The surface this binder covers is a largely hydrophobic patch on a clostridial endoglucanase, formed by the first helix of the chain shown, the loop after it and part of a second helix. The binder is a 67-residue minibinder that lays two helices across the patch. Every structure and every effect on binding described here is predicted by computation, not measured.

Target sequence: MCIDVICAAFLHISHLDDFDISFLKEYLNIETNQIVENIITIMGASCRIQYRNIISNYLSSDNQNIVDAAEEALETLDFMVQQKER

Starting binder sequence: SSAEEIANAISKLEAAKEESEEELEEAEEALEEAEDEEEKAEIAAYISELKSLISNITQLIEFLSSQ

Folding the sequences together gives this model.
């Protein structure tokens, strides 16, 4: 319940700066598919390469919506990281 | 507007924090009443999780307030 409120709040944040989102990892295995999609999206938008492997694990999910979210999150993460490297 | 959406998000996070604090009080009472060591360990782990969650909600409220 509470995690859905937390995920929704991240929609209003343009820049995470150094805000630690690693606690969201604990909820990937116990939340609904929609919350899992939301966490994956947040991790992709974080521009933090340490979440890439976690996101990649969801490419093999039985839920197509989760697969689609993981693909989008990886594209976003890889694009944002490449822009910083230039 | 963006400012109104942020204020609404903060309000919802404050409500979630209050609910988590109530659950923490209940868990602390349950720990005090528990007699079995395995049950005590399970409740203590849940208390630790609730404290971590409350801390993260508090930090997110502060971060949103600075936006």
């Amino acid at each position: 319940m509470c995690i859905d409120v937390i995920c929704a709040a991240f929609l209003h944040i343009s820049h995470l700066d150094d805000f630690d989102i690693s606690f969201l990892k604990e909820y990937l295995n116990i939340e609904t598919n929609q919350i899992v999609e939301n966490i994956i999206t947040i991790m992709g938008a974080s521009c933090r390469i340490q979440y890439r492997n976690i996101i990649s694990n969801y490419l093999s999910s039985d839920n197509q919506n989760i697969v689609d979210a993981a693909e989008e999150a990886l594209e976003t993460l890889d694009f944002m990281v490449q822009q910083k490297e230039r | 507007s963006s400012a109104e959406e942020i204020a609404n998000a903060i309000s919802k996070l404050e409500a979630a924090k209050e609910e988590s604090e109530e659950e923490l009080e209940e868990a602390e009472e349950a720990l005090e009443e528990a007699e079995d060591e395995e049950e005590k360990a399970e409740i203590a782990a849940y208390i630790s999780e609730l404290k971590s969650l409350i801390s993260n909600i508090t930090q997110l409220i502060e971060f949103l307030s600075s936006q």

In the starting model, the binder's first helix sets E5, A9, L13 and A16 against the target's H12, A9, I6, V5 and C2. Its second helix runs from L53, at the target's C2, to F63 and L64, at the target's I13. Each candidate makes one or more swaps in the best design so far, which at first is the starting design.

We begin with F63Y, and for this variant, binding to the target probably deteriorates sharply. The binder's F63 lies near the end of its second helix, against the target's I13, L16 and F19. Tyrosine keeps the ring but adds a hydroxyl, and the variant cannot be placed on the target with confidence. A likely reason is that these hydrophobic neighbours offer the polar group neither room nor a partner.

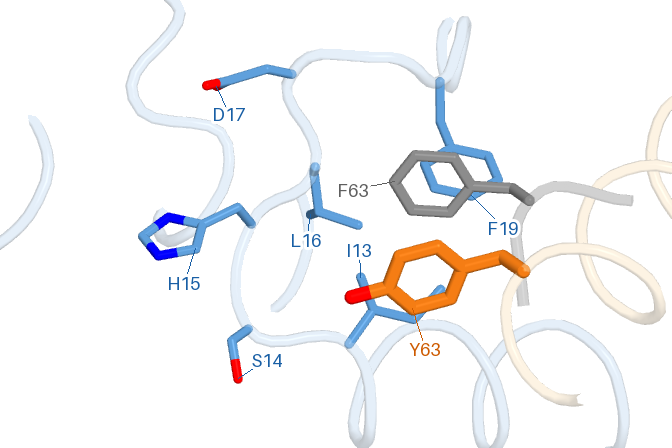
F63Y near the target's I13, L16 and F19, with the old side chain in gray, the new one in orange and target residues in blue. These views use one predicted model apiece and draw its polar contacts as dashes; the text goes by what most predictions agree on, which may be fewer bonds.

Given L53D, the next candidate is expected to fall short of the starting design. The binder's leucine rests on the target's C2, whereas aspartate touches the target's M1 and forms a hydrogen bond with its Y27. A charged group pays a price for shedding water, and here the new bond apparently does not cover both that price and the lost leucine contact.

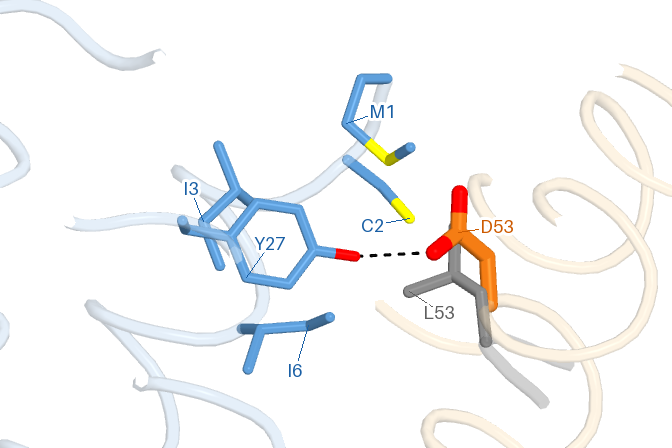
L53D beside the target's M1, C2, I3, I6 and Y27.

The I57P candidate is modelled as a much worse binder than the starting design. I57 sits within the binder's second helix and meets the target's I6, but with proline no reliable complex emerges. Proline lacks the backbone NH needed for helical hydrogen bonding, so it probably distorts a helix that supplies much of the interface.

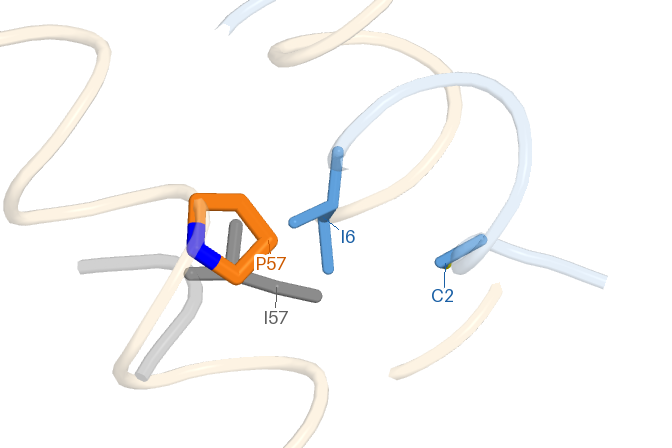
I57P with the target's C2 and I6.

Against the starting design, E5R is predicted to leave a far poorer binder. E5, early in the binder's first helix, lies against the target's H12, and once it becomes arginine the binding arrangement is uncertain. The swap reverses the charge and lengthens the side chain, and either change could be unwelcome beside a histidine.

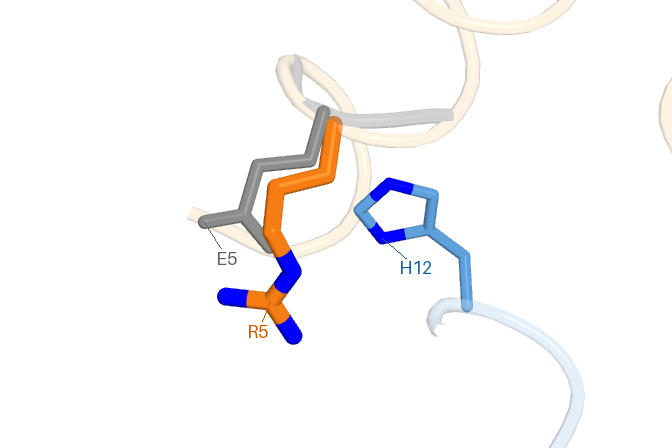
E5R beside the target's H12, with the variant laid onto the earlier design's pose.

For the S20D variant, binding probably weakens greatly. S20, further along the binder's first helix, only grazes the target's C2, yet aspartate leaves no dependable model of the complex. Perhaps a charge is hard to accommodate so close to the cysteine, though such a faint contact explains little.

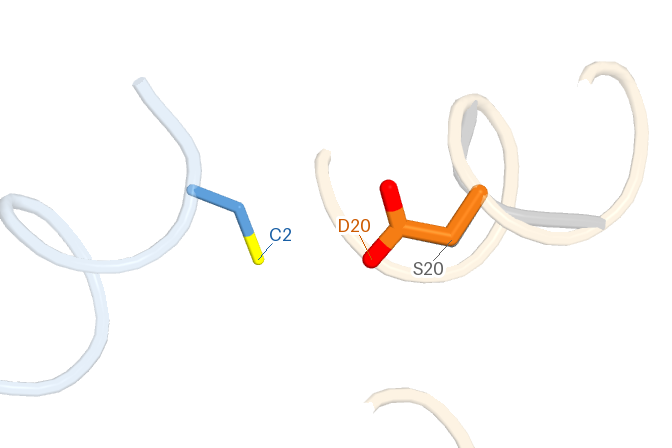
S20D near the target's C2, with the variant laid onto the earlier design's pose.

Given S20T at the same position, the candidate is expected to surpass the starting design in binding. Threonine brushes the target's C2 as lightly as serine does, so the contacts do not account for the gain. It keeps the hydroxyl and adds a methyl group, which may subtly improve the local fit. S20T is carried forward, and this becomes the best design so far.

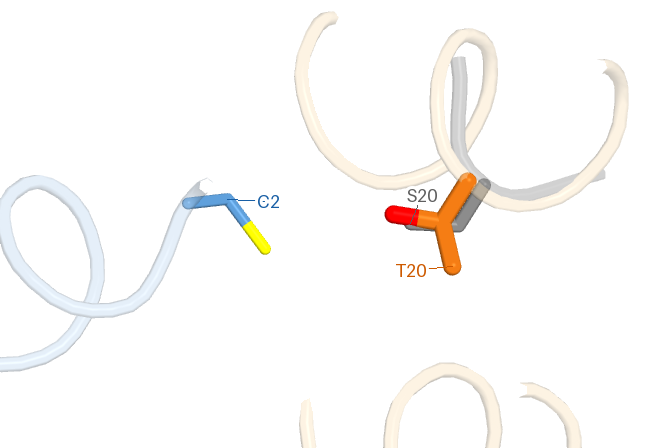
S20T near the target's C2.

With I57A added, the candidate is a better predicted binder than the best design so far. Alanine still reaches the target's I6, and new contacts appear elsewhere: the binder's A16 meets the target's V5, while its E49 and L53 meet the target's Y27. A smaller side chain may let the helices settle more closely on the target, and alanine, unlike proline, favors a helix. I57A is kept.

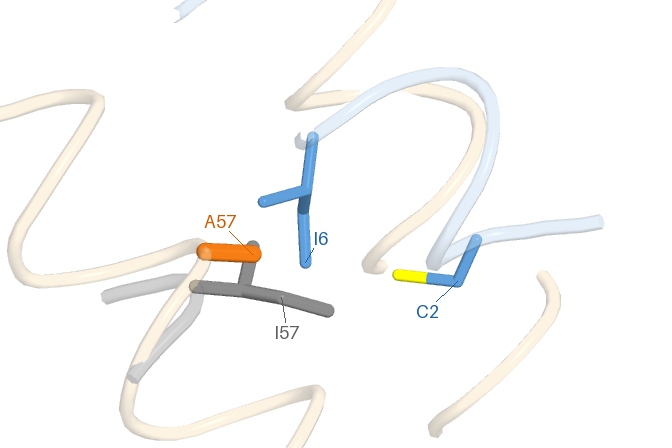
I57A with the target's C2 and I6.

Now L53D returns in this new setting, where it is predicted to leave a poorer binder than the best design so far. The binder's leucine here contacts the target's C2, I3 and Y27. Aspartate retains C2 and Y27 but lets go of I3, and both it and the binder's N56 hydrogen bond to Y27. The binder's T20 presses closer to C2, but its A9 and L13 leave the target's A9, and its E49 leaves Y27. The polar gains seem not to repay the lost packing, so leucine stays.

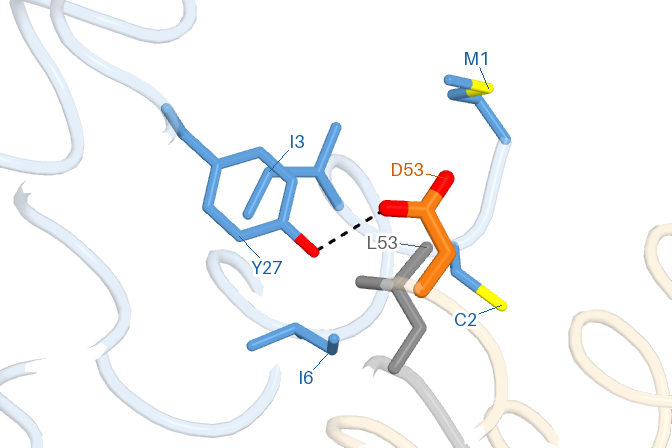
L53D in the design carrying S20T and I57A, beside the target's M1, C2, I3, I6 and Y27.

For the candidate combining E49P, N56K, L60P and L64D, binding probably deteriorates severely. All four positions lie on the binder's second helix. Before the swaps, E49 touches the target's Y27, N56 its F23, L60 its I6, F10 and F19, and L64 its I13. Afterwards there is no trustworthy placement. Two prolines in a helix and a charge in place of leucine are plausible causes, but we cannot assign the damage to any one swap.

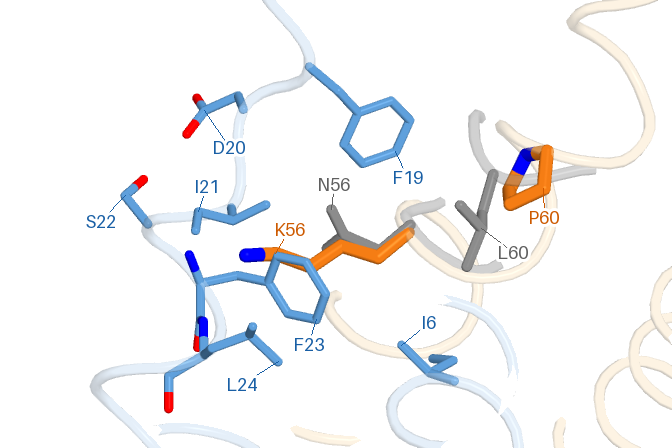
L60P and N56K near the target's I6, F19 and F23, with the variant laid onto the earlier design's pose.

Given E32A, the candidate is expected to bind about as well as the best design so far. Position 32 of the binder's first helix has no lasting contact with the target as either glutamate or alanine, which probably explains the indifference. The swap is not kept.

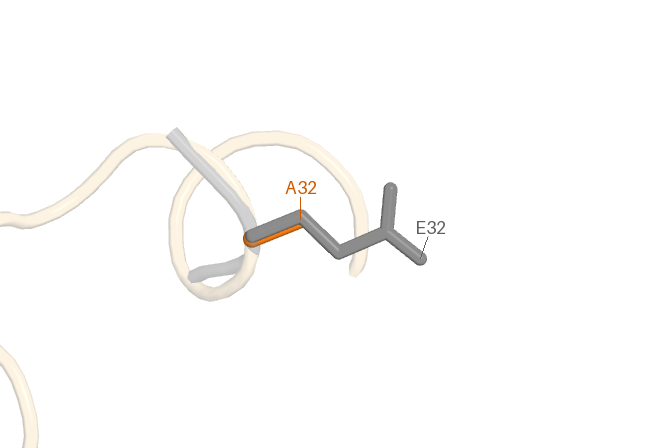
E32A, with no target residue close enough to be drawn.

The T20V candidate is modelled as a far worse binder than the best design so far. The binder's threonine only skims the target's C2, yet with valine no convincing complex forms. The two side chains are almost the same shape, with a methyl replacing the hydroxyl. This suggests that the hydroxyl matters, although the contacts show no hydrogen bond to explain why.

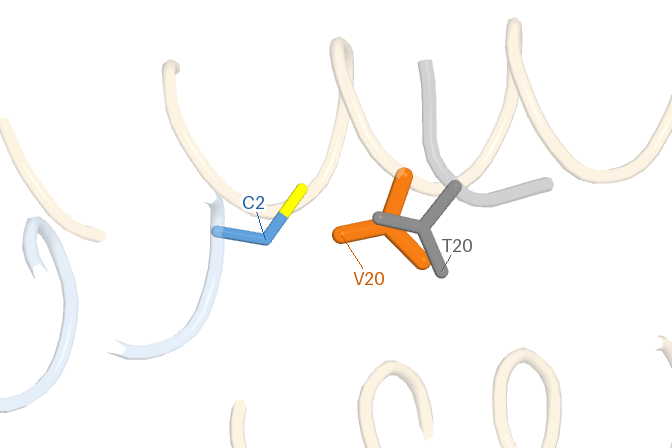
T20V near the target's C2.

Against the best design so far, T20M is predicted to leave a poorer binder. Methionine turns the light touch on the target's C2 into real packing, while the binder's L53 gains the target's I6 and its L60 gains the target's A9. Added contact evidently does not guarantee a better prediction. Taken together, the swaps at position 20 suggest a preference for a small, uncharged side chain with a hydroxyl, and threonine stays.

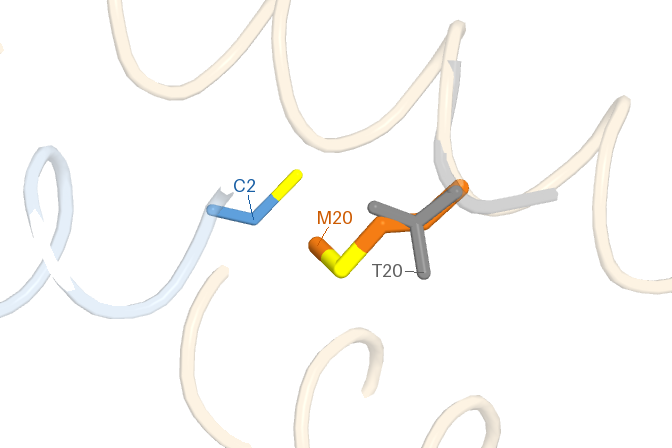
T20M near the target's C2.

For the candidate combining E49L, S52K, L53D and N56H, binding to the target probably improves. Along the binder's second helix, position 49 moves from the target's Y27 to its hydrophobic M1 and I30, which suit a leucine. K52 lightly touches the target's E26 and Y27, where serine had no steady partner. H56 keeps asparagine's contact with the target's F23, adds Y27 and hydrogen bonds to E26.

The binder's D53 gives up leucine's packing on the target's I3, but lies against M1, C2 and Y27 and hydrogen bonds to Y27 and to the backbone of C2 and I3. Those two residues begin a helix, where free backbone NH groups typically welcome a carboxylate. Elsewhere, the binder's E23 hydrogen bonds to the backbone of the target's M1, and its T20 and A57 pack against C2. Its A9 and L13 lose the target's A9, and its Q59 loses F19.

Notice that L53D alone lowers predicted binding twice, both times without those backbone bonds. Its new neighbours may help seat it, but no swap can be credited separately. All four are carried forward.

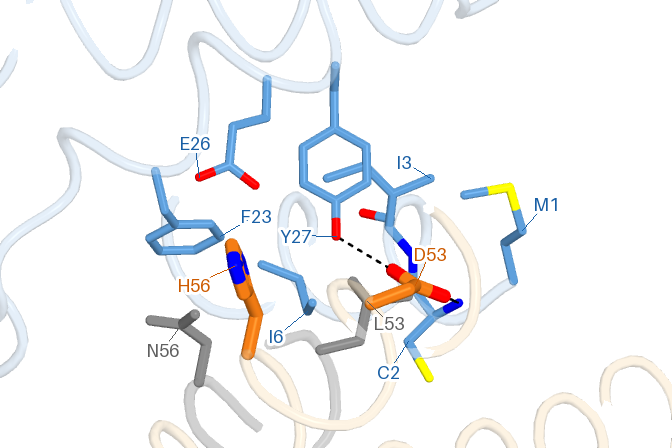
L53D and N56H among the target's M1, C2, I3, F23, E26 and Y27.

Given K12D, the candidate is expected to roughly equal this new best design in binding. Lysine and aspartate alike barely reach the target's V5 from the binder's first helix. Since even a charge reversal makes little difference, the side chain probably faces mostly solvent. K12 stays.

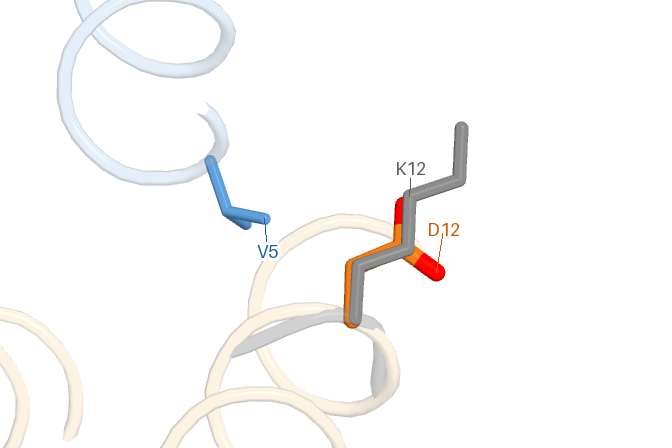
K12D near the target's V5.

The S55T candidate is, by prediction, about as good a binder as the best design so far. Neither side chain holds a contact with the target from this spot on the binder's second helix. The binder's L49 picks up the target's Y27, with no evident benefit, and the swap is left out.

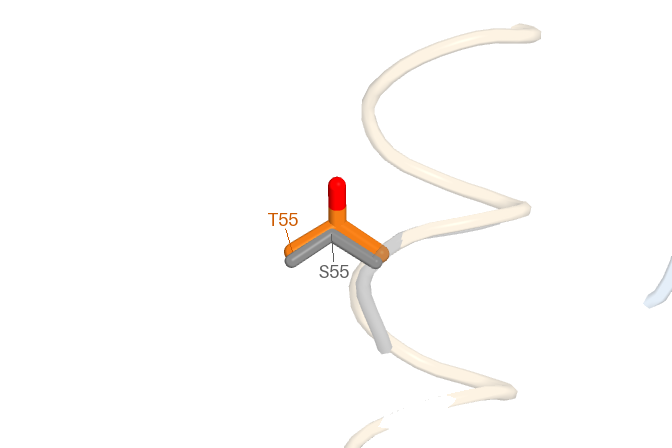
S55T, with no target residue close enough to be drawn.

Against the best design so far, S11K is predicted to leave binding essentially unchanged. Position 11 of the binder's first helix stays clear of the target before and after, so the added charge presumably sits in water. Serine is retained.

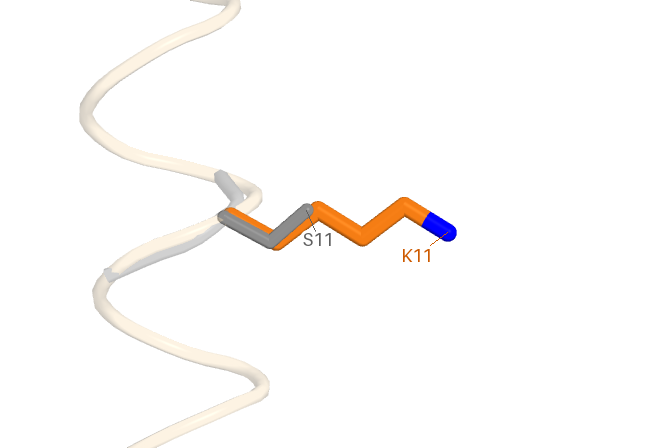
S11K, with no target residue close enough to be drawn.

For the H56V variant, binding probably deteriorates markedly. The binder's histidine lies against the target's F23 and Y27 and hydrogen bonds to its E26. Valine keeps F23 and reaches I6, but loses Y27 and the hydrogen bond. The binder's T20 also loses the target's M1. New contacts do not compensate, although the binder's K52 forms a salt bridge with E26, its L49 meets Y27 and its L50 meets M1. Histidine seems to suit this site because it offers both a ring for the aromatic residues and a polar nitrogen for the glutamate, so it stays.

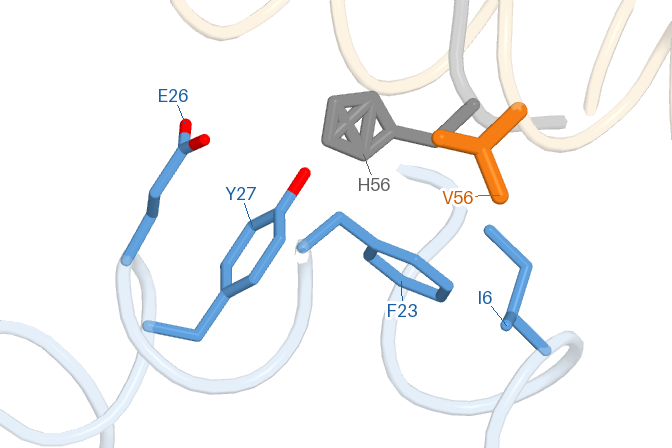
H56V among the target's I6, F23, E26 and Y27.

Given S65E, the candidate is expected to match the best design so far in binding, more or less. Near the end of the binder's second helix, neither serine nor glutamate engages the target steadily, so the charge probably has little to act on. The swap is not adopted.

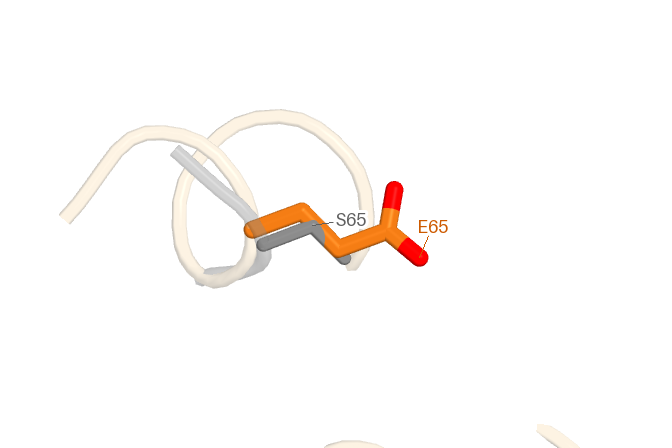
S65E, with no target residue close enough to be drawn.

The best design overall therefore carries S20T, E49L, S52K, L53D, N56H and I57A. It is predicted to bind far better than the starting design, and its interface is modelled with confidence.

Final binder sequence: SSAEEIANAISKLEAAKEETEEELEEAEEALEEAEDEEEKAEIAAYISLLKKDISHATQLIEFLSSQ

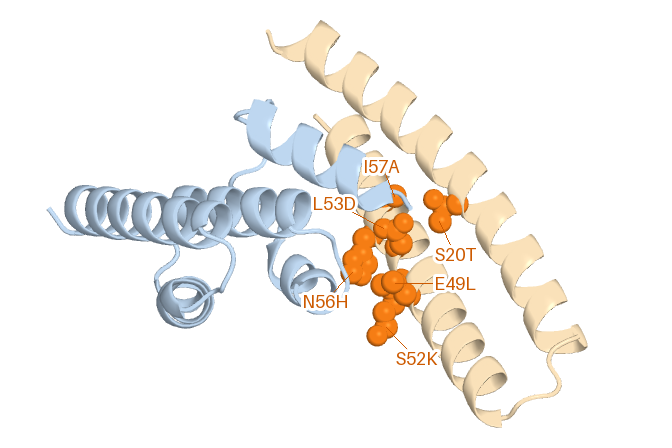
The whole final complex, with the target in pale blue, the binder in pale orange and the side chains that differ from the start as orange spheres.

What does this target want from a binder? The predictions favor hydrophobic side chains over its hydrophobic patch: the binder's L13 and A16 on the target's V5, with I6 and C2 alongside; L60 on the target's I6, F10 and F19; and F63 on the target's L16, D18 and F19. Near the target's C2, they favor small residues, threonine at binder position 20 and alanine at 57.

Around the start of the target's chain and its second helix, the predictions favor packing combined with hydrogen bonds. The binder's L49 covers the target's M1 and I30, its E23 and D53 engage the target's backbone, and its H56 spans the target's F23, E26 and Y27. Aspartate at 53 is favored only in the company of L49, K52 and H56.

The predictions argue against proline within the binder's second helix, tyrosine at 63, arginine at 5, valine at 56, and aspartate, valine or methionine at 20. Binder positions 11, 12, 32, 55 and 65 tolerate the swaps tried, but show no predicted gain from them.